# Antibody Fv substitutions against a bacterial cytoplasmic protein

The target is a bacterial cytoplasmic protein, or possibly one domain of it. The site is largely helical and mixes hydrophobic side chains with charged and polar ones.

Target sequence: MEALFDPRDLLELAAARMPFGKYRGWLLIDLPEPYVVWFARQGFPEGKLGRMLQALYEIKANGLEALFDPLREPFRPHEKRR

Starting Fv: VH: EVQLVQSGPEVKKPGASIKVSCRASGYTSSSYIITWVRQAPGQGLEWMGWIFMGLPVSNSAQKFQGRVTMTTDTSTSTAYMEVRSLRSDDTAVYYCARHPIFFRSRKSKLYWGQGTLVTVSS VL: DIVMTQSPLSLPVTLGQPASISCRSSRGLRSPGGPIKLNWFQQRPGQSPRRLIHNADVRASGVPDRFSGSGSRTDFTLKISRVEAEDVGVYYCMQTAQEPYTFGQGTKVEIK

Here is the predicted structure of the unmutated complex.
């Protein structure tokens, strides 16, 4: 079966936070690129977190970060700067 | 299996508009990214932009801004790209491609439409 | 705009022999430690393009292992370890580091 993409998954990705490690509490979409690439090399965690990190890696690797721009403003006016 | 079927070839005069369609079939998702690329006869590939089906998010190359509009119809799983004020140097095969980025599957194949030849001649 | 320059533009090859295509970018295609935003595409005669390699050295799904990519920062190489008849076509590198995304001029591979 081909992978199914749910628009809700993209919204969840844009709001999700890292639950552990050096960047615990950071939005996934704000994680430094080297950290995301490290997961791609070592293996993504199992479950939803791993799928979200893999999607994030693919977005970054393909230069599609602009997908997140309209999803950030309503939730994060003062949280982080890019 | 995912298939992208594009509208048929067209001949246009300078100054006219063309709207190329790209319909996706073979899956149940209504959300994906469509990239548009063109290729003038005997020339290389040129990126035009991308659009997300399911959210109002897109981006296009600066050289096309003002002349190109990308839209989608999620009820028919169809992406559209319109080029206005056509010039002879817009003669090209126009391709749509579906990005694999938003799959939960380990399969990550980029799918392409068959191409749409648009000929602009006076 | 990032300019992508391929070499050679025409590459006659002998069946069963290796082939190598170079691609150079006018700017670096990655931040330190980040993804390398370089792709390779194949376009067989009369067909739509097909992605062979992403992230400079990762084969896309379904691509034979005779295709490999390598390189860093601004200099990249696509190799075919043993050319087969179906490998005839035009090969493009493409960067996704900065919009507008840009392709190289193409390298036409044909059998001698």
């Amino acid at each position: 079966m081909e992978a199914l993409f749910d628009p809700r998954d993209l919204l969840e990705l844009a709001a999700a936070r890292m639950p552990f490690g050096k960047y615990r509490g950071w939005l996934l979409i704000d994680l430094p690129e080297p950290y995301v690439v490290w997961f791609a090399r070592q293996g993504f965690p199992e479950g939803k977190l791993g799928r979200m990190l893999q999607a994030l890696y693919e977005i970054k690797a393909n230069g599609l970060e602009a997908l997140f721009d309209p999803l950030r403003e309503p939730f994060r006016p003062h949280e982080k700067r890019r | 299996e995912v298939q992208l079927v594009q509208s048929g070839p067209e001949v246009k005069k300078p100054g006219a508009s063309i709207k190329v369609s790209c319909r996706a079939s073979g899956y149940t998702s209504s959300s994906y990214i469509i990239t548009w690329v063109r290729q003038a006869p005997g020339q290389g590939l040129e990126w035009m932009g991308w659009i997300f089906m399911g959210l109002p998010v897109s981006n296009s190359a600066q050289k096309f801004q003002g002349r190109v509009t990308m839209t989608t119809d999620t009820s028919t799983s169809t992406a559209y790209m319109e080029v206005r004020s056509l010039r002879s140097d817009d003669t090209a095969v126009y391709y749509c491609a579906r990005h694999p980025i938003f799959f939960r599957s380990r399969k990550s194949k980029l799918y392409w439409g068959q191409g749409t030849l648009v000929t602009v001649s006076s | 705009d990032i300019v992508m320059t391929q070499s050679p533009l025409s590459l006659p090859v002998t069946l069963g022999q290796p082939a190598s295509i170079s691609c150079r970018s006018s700017r670096g295609l990655r931040s330190p430690g980040g993804p390398i935003k370089l792709n390779w595409f194949q376009q067989r005669p009369g067909q739509s393009p097909r992605r062979l390699i992403h992230n400079a050295d990762v084969r896309a799904s379904g691509v034979p292992d005779r295709f490999s990519g390598s390189g860093s920062r601004t200099d990249f190489t696509l190799k075919i370890s043993r050319v087969e008849a179906e490998d005839v076509g035009v090969y493009y590198c493409m960067q996704t580091a900065q919009e507008p995304y840009t392709f190289g001029q193409g390298t036409k591979v044909e059998i001698k």

All structures and binding effects here are computed, and none of these antibodies has been made or assayed. VH and VL residues are numbered sequentially along each chain. Each trial modifies the working design, the best so far, and is compared with it. The starting Fv has no reliably modelled binding position.

## CDR-H2, CDR-H3 and neighboring loops

Trial 1 makes VH Val57Ile in CDR-H2, which is predicted to stabilize the complex. The Fv now takes a defined position, with Ile57 against target Leu67, Pro70 and Leu71. Isoleucine keeps valine's branched shape and adds a carbon, which probably helps it reach this hydrophobic patch. The variant becomes the working design.

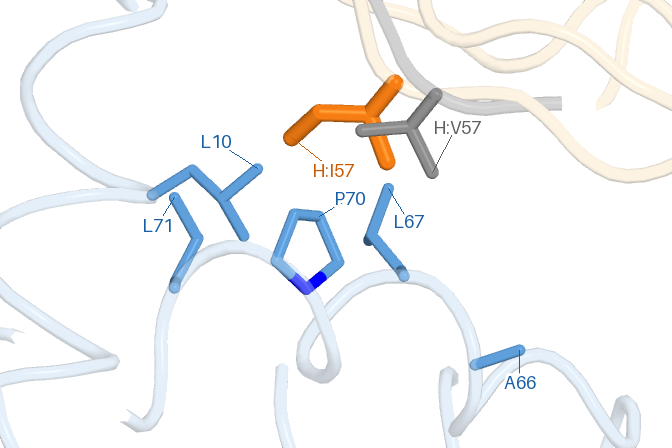
VH Val57Ile near target Leu67, Pro70 and Leu71, with the old side chain gray, the new one orange and target residues blue. These views use one predicted model apiece and draw its polar contacts as dashes; the text counts only contacts that most of the models share.

Trial 2 combines VH Thr28Lys (CDR-H1), VH Ile101Tyr (CDR-H3) and VL Thr96Ser (CDR-L3), and scores far below the working design. Previously, Thr28 grazes target Leu4, Ile101 rests on target Ile59, and Thr96 meets target Asn62. The variant has no dependable placement. Tyrosine may fit poorly in isoleucine's space, but no single substitution can be blamed.

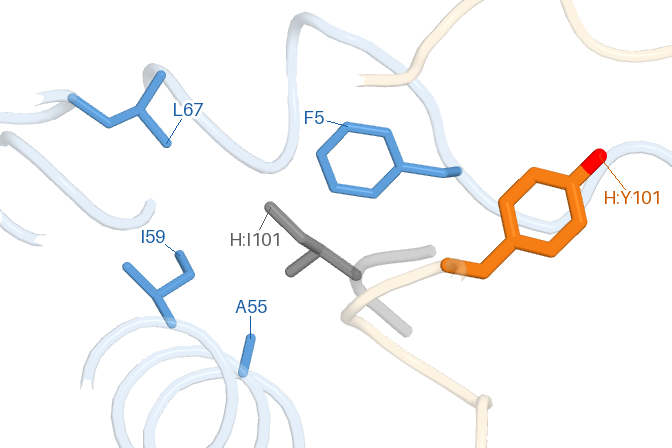
VH Ile101Tyr with target Phe5, Ala55, Ile59 and Leu67.

In trial 3, VH Ile101Thr and Phe103Tyr, both in CDR-H3, are predicted to destabilize the complex. Thr101 loses the contact with target Ile59. Phe103 lies against target Phe5, Asp9, Arg51, Met52 and Ala55, whereas Tyr103 only skims Asp9, Arg51 and Ala55. VH His99 also loses its hydrogen bond to target Asn62. Both substitutions add a hydroxyl, which may be unwelcome on this partly nonpolar surface.

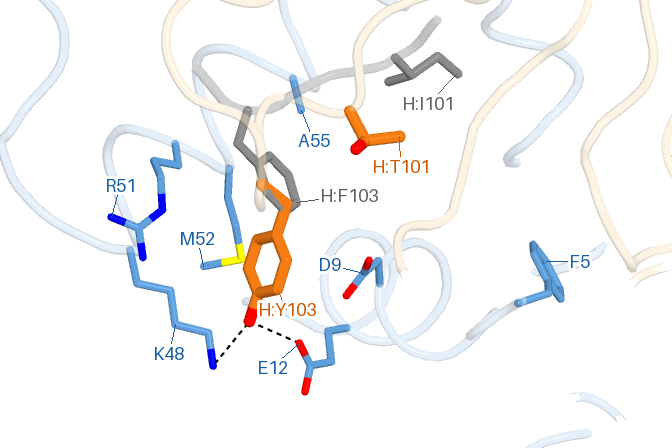
VH Phe103Tyr and Ile101Thr with target Phe5, Asp9, Arg51, Met52 and Ala55.

Trial 4 pairs VH Arg104Trp (CDR-H3) with VL Pro35Ala (CDR-L1), and is expected to give a much weaker binder. Arg104 touches target Ala3, while Pro35 sits among target Glu33, Val37, Lys60 and Ala61. After substitution the complex cannot be modelled with confidence. Either the added bulk or the loss of proline's rigid ring could be responsible.

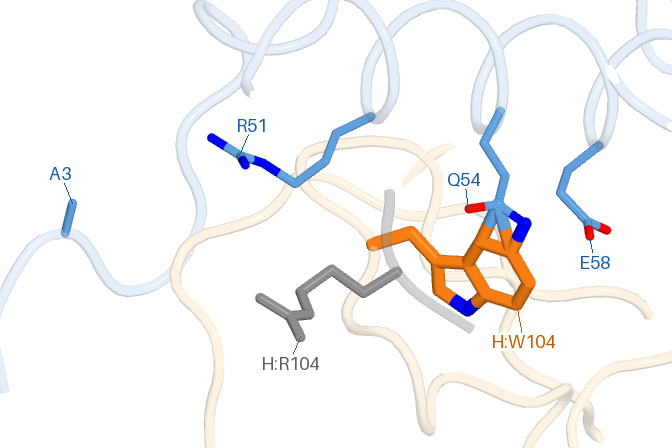
VH Arg104Trp with target Ala3, Arg51, Gln54 and Glu58.

In trial 5, VH Ser31Asp (CDR-H1), Phe102Tyr and Arg104His (both CDR-H3) are together predicted to be damaging. Asp31 trades serine's hydrogen bond to the backbone of target Phe5 for contact with Pro7. Position 102 leaves target Glu2 and only brushes Arg51 and Ala55, while His104 stays on Ala3. The new aspartate may be poorly suited to a target segment that already carries Asp6 and Asp9.

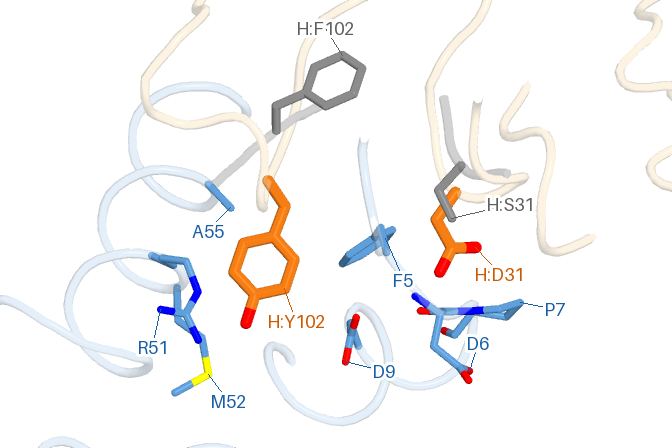
VH Ser31Asp and Phe102Tyr with target Phe5, Asp6, Pro7, Arg51 and Ala55.

Trial 6 introduces VH Phe102Trp with VL Gly33Ser (CDR-L1) and VL Thr96Arg, and scores well below the working design. Beforehand, Phe102 contacts target Glu2, Gly33 lightly touches target Glu33, Pro34 and Val37, and Thr96 contacts target Asn62. No reliable arrangement remains. All three residues grow, so crowding is possible, though its source is unresolved.

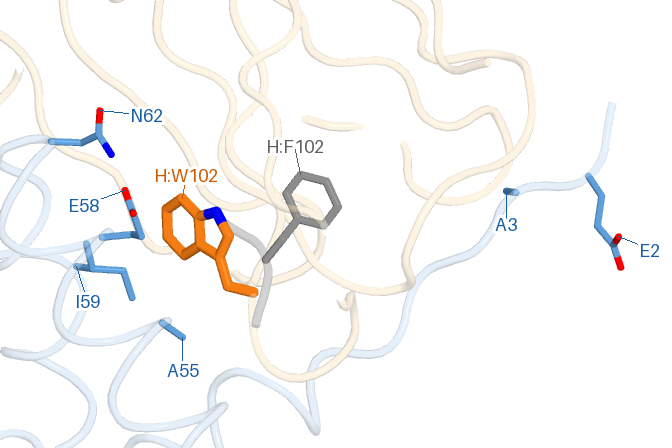
VH Phe102Trp with target Glu2, Ala55, Ile59 and Asn62.

## CDR-L3 and the contacts near the target's N terminus

Trial 7 makes VH Arg104Pro and VL Tyr101His (CDR-L3), a pair predicted to be advantageous. Pro104 gives up the contact with target Ala3, and His101 preserves tyrosine's packing and backbone hydrogen bond at target Gly63. VH Ser31 now bonds to the backbone of target Asp6, and VH Phe52 and Met53 gain contacts with target Pro7 and Phe5. VH Phe103 loses target Asp9 and Ala55, and VL Lys37 loses a salt bridge to target Glu65. Proline may favor a useful loop shape, but neither substitution is isolated. Both enter the working design.

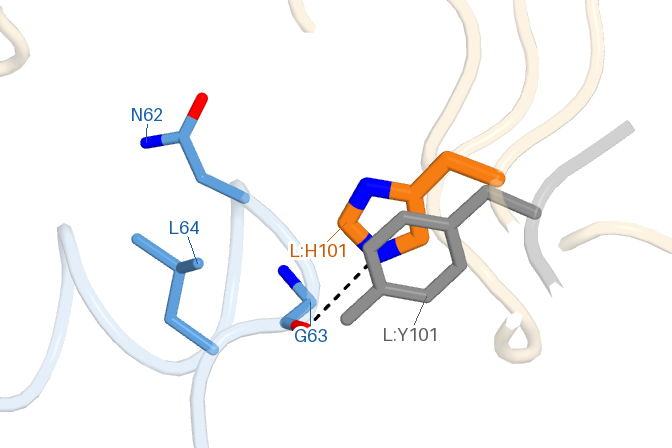
VL Tyr101His with target Asn62, Gly63 and Leu64.

In trial 8, VH Ser29Asp and Ser31Gly in CDR-H1 are predicted to be tolerated, without gain. Ser29 has no lasting contact, and Asp29 just reaches target Ala3. Gly31 loses the hydrogen bond to target Asp6 and grazes Phe5, suggesting that this bond contributes little. Neither is retained.

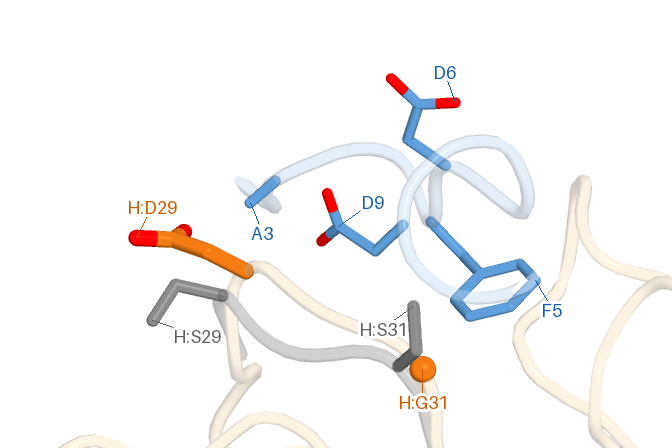
VH Ser31Gly and Ser29Asp with target Ala3, Phe5, Asp6 and Asp9.

Trial 9 takes VH Ser31Gly alone, and scores about level with the working design. The bond to target Asp6 again disappears. VH Phe102 picks up target Phe5, while VH Phe52 and Met53 release Pro7 and Phe5. This edge of the interface appears able to rearrange at little cost, and serine stays.

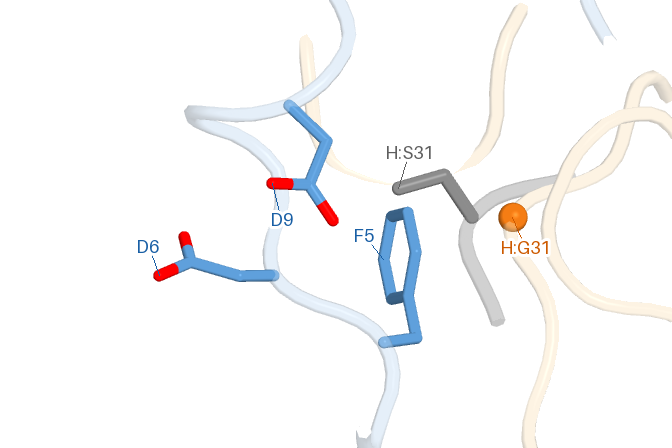
VH Ser31Gly with target Phe5, Asp6 and Asp9.

## The hydrophobic face of VH

In trial 10, VH Phe102Trp alone leaves predicted stability essentially unchanged. Phe102 by now lies against target Asp9, Leu10, Leu13 and Ala55, while Trp102 makes only glancing contact with Asp9 and Arg51. VH His99 exchanges its hydrogen bond to target Asn62 for packing on Leu64. The contacts do not explain why losing so much packing costs so little. Phenylalanine is kept.

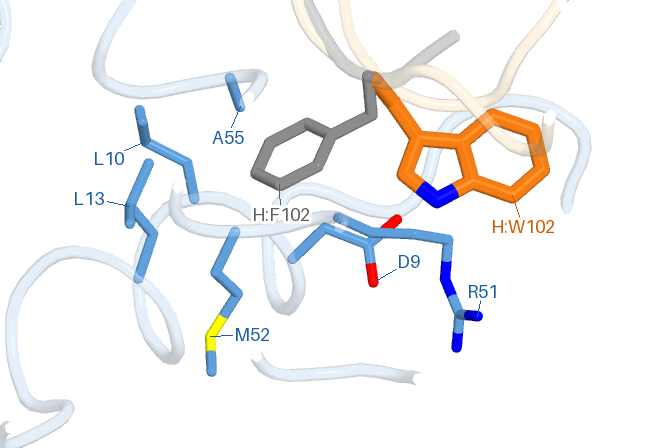
VH Phe102Trp with target Asp9, Leu10, Leu13, Arg51 and Ala55.

Trial 11 makes VH Ile57Trp, which is predicted to destabilize the complex severely. Tryptophan keeps target Pro70 and Leu71 but exchanges Leu67 for Leu10. VH Phe52 loses target Pro7, although VL Lys37 regains its salt bridge to target Glu65. The broad, flat ring probably cannot fit against Leu67 as isoleucine does, so shape seems to matter more here than hydrophobic bulk.

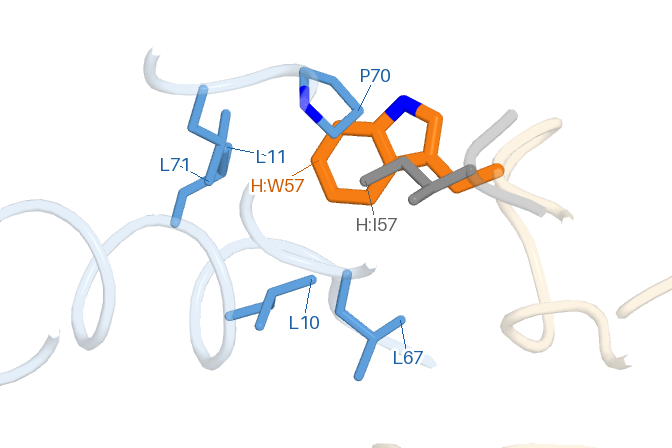
VH Ile57Trp with target Leu10, Leu67, Pro70 and Leu71.

## The VL loops and CDR-H2

In trial 12, VL Thr96Gln is predicted to be neutral. Glutamine keeps threonine's hydrogen bond to the backbone of target Ala61 and its packing on Asn62, and adds a hydrogen bond to Asn62. That bond may only offset the cost of removing water from a flexible polar side chain. The substitution is not adopted.

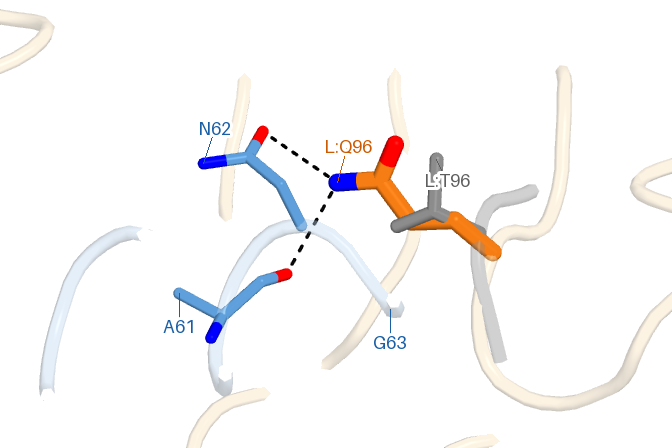
VL Thr96Gln with target Ala61, Asn62 and Gly63.

Trial 13 combines VH Ile57Thr with VL Pro35Met, and a weaker binder is expected. Thr57 holds target Leu67 but loses Pro70 and Leu71. Met35 extends proline's contacts with target Val37 and Ala61 to Tyr57 and Lys60. VH Ile33 leaves target Leu67, VL Lys37 switches its salt bridge from target Glu33 to Glu65, and VL Thr96 loses its bond to target Ala61. A small polar residue on the leucine patch is a plausible cause, though methionine may contribute.

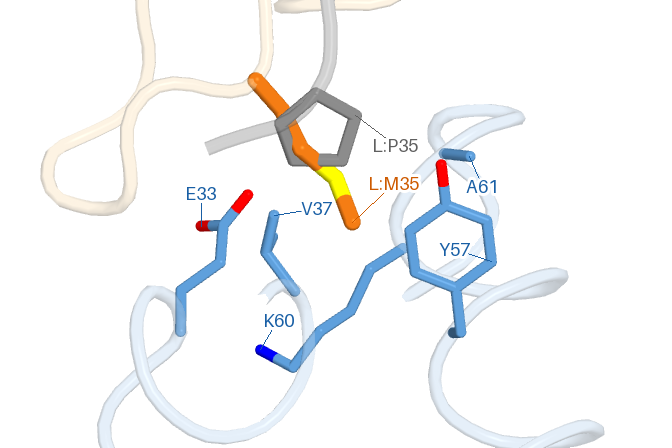
VL Pro35Met with target Glu33, Val37, Tyr57, Lys60 and Ala61.

In trial 14, VL Arg30Tyr and Gly34His (both CDR-L1) with VL Thr96Val score above the working design. Position 30 has no persistent target contact with either residue. Gly34 only skims target Glu33 and Val37, whereas His34 hydrogen-bonds to Glu33 and lies against Glu33 and Pro34. Val96 forfeits the bond to target Ala61 but covers Asn62 and Gly63. VL Ser31 loses its bond to target Glu33, and VH Met53 leaves target Phe5. Histidine's mix of packing and polarity may help, but the gain belongs to the set, and all three are carried forward.

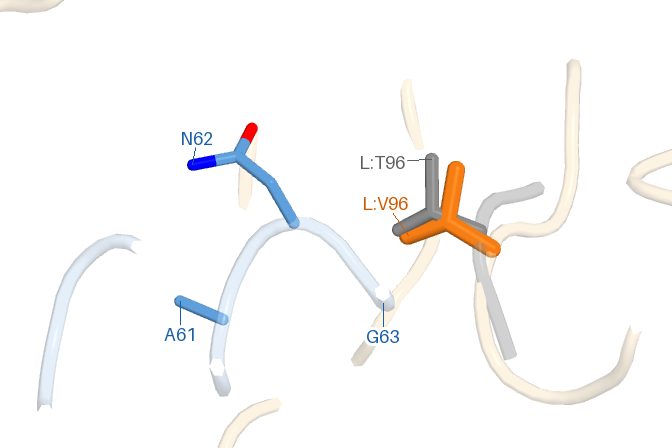
VL Thr96Val with target Ala61, Asn62 and Gly63.

Trial 15 makes VH Leu55Asp (CDR-H2) with VL Pro32Phe and His34Phe (both CDR-L1), which is predicted to be damaging. Asp55 abandons leucine's contacts with target Pro7 and Leu11. Phe32 brushes target Pro34, where proline has no steady contact. Phe34 spreads over target Glu33, Val37, Tyr57, Lys60 and Ala61 but cannot hydrogen-bond to Glu33. VH Phe102 and Phe103 gain contacts, while VH Ser31, Ile33 and Ser108 lose theirs with target Asp6, Leu67 and Glu58, respectively. The extra aromatic packing apparently fails to offset these losses.

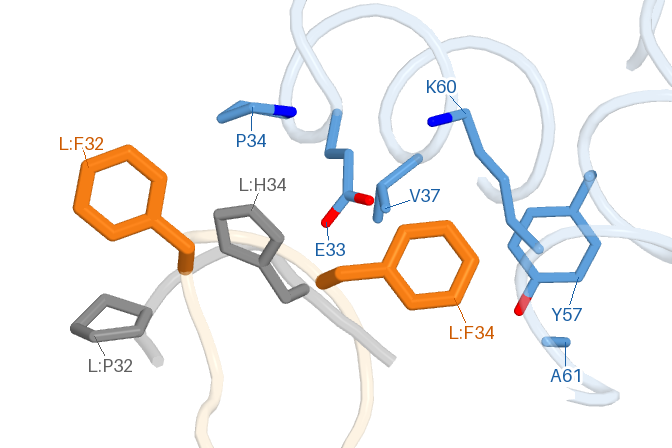
VL His34Phe and Pro32Phe with target Glu33, Pro34, Val37, Tyr57 and Lys60.

## The rim of the interface

Trial 16 revisits VH Ser31Gly in the new working design, and it is predicted to be tolerated. Glycine again replaces the bond to target Asp6 with a slight touch on Phe5, while VH Tyr27 gains contact with target Glu2. The serine hydroxyl still appears dispensable, but removing it brings no gain, so it stays.

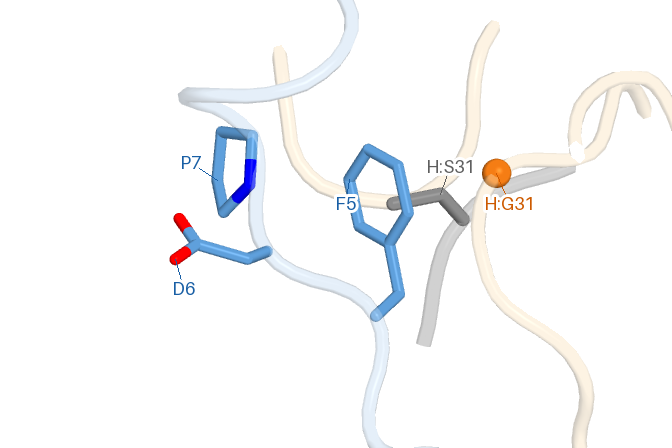
VH Ser31Gly with target Phe5, Asp6 and Pro7.

In trial 17, VH Pro100Ser and Phe103Trp in CDR-H3 score roughly even with the working design. Neither position holds a steady target contact before or after, which probably explains the indifference. The pair is set aside.

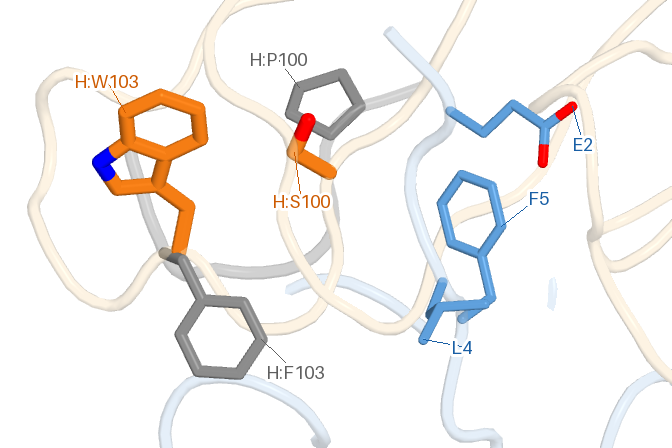
VH Phe103Trp and Pro100Ser with target Glu2, Leu4 and Phe5.

Trial 18 pairs VH Leu55Tyr with VL Pro35Ile, and predicted binding hardly changes. Tyr55 keeps target Pro7 and Leu11 and adds Leu71. Ile35 keeps target Glu33, Val37 and Ala61, adds Tyr57 and Lys60, and hydrogen-bonds to Glu33 through its backbone. VH Phe52, however, loses target Leu67, which may cancel the additions. Neither substitution is kept.

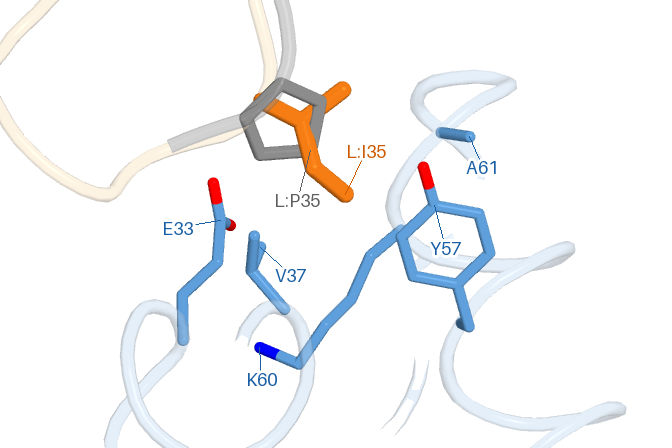
VL Pro35Ile with target Glu33, Val37, Tyr57, Lys60 and Ala61.

## The complete interface

The best design is that of trial 14, which scores far above the start and has a confidently predicted interface. It carries VH Val57Ile and Arg104Pro, and VL Arg30Tyr, Gly34His, Thr96Val and Tyr101His.

Final Fv: VH: EVQLVQSGPEVKKPGASIKVSCRASGYTSSSYIITWVRQAPGQGLEWMGWIFMGLPISNSAQKFQGRVTMTTDTSTSTAYMEVRSLRSDDTAVYYCARHPIFFPSRKSKLYWGQGTLVTVSS VL: DIVMTQSPLSLPVTLGQPASISCRSSRGLYSPGHPIKLNWFQQRPGQSPRRLIHNADVRASGVPDRFSGSGSRTDFTLKISRVEAEDVGVYYCMQVAQEPHTFGQGTKVEIK

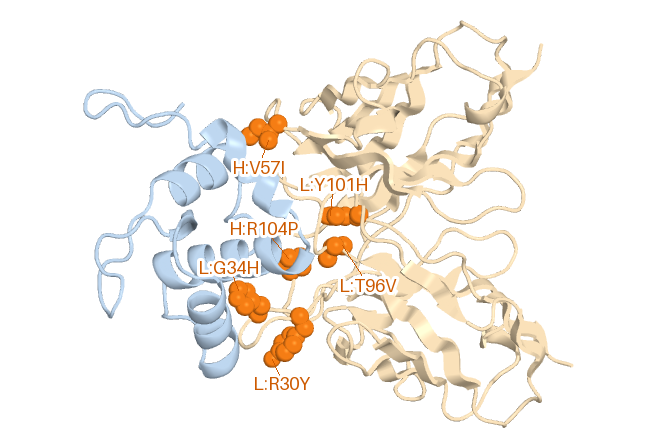
The whole final complex, with the target pale blue, the binder pale orange and side chains that differ from the start as orange spheres.

The predictions favor hydrophobic VH side chains over the target's nonpolar face. The clearest preference is for isoleucine at VH 57, against target Leu67, Pro70 and Leu71. VH Ile33, Trp50 and Phe52 also surround Leu67, VH Leu55 covers target Pro7 and Leu11, and VH Ile101 meets target Ala55 and Ile59.

Along the polar side, the favored design pairs target Glu33 with a hydrogen-bonding ring, VL His34, and a positive charge, VL Lys37. VL Arg51 and His101 and VH Ser108 hydrogen-bond to target Asn62, the Gly63 backbone and Glu58, respectively. VL Pro35 and Val96 supply compact nonpolar packing.

The predictions argue most directly against tryptophan at VH 57. Threonine at VH 57 or 101, tyrosine at VH 101, aspartate at VH 55, and alanine at VL 35 are also suspect, though each appears only in combination. Extra contacts alone do not improve predicted binding, especially when the hold on target Leu67 is loosened.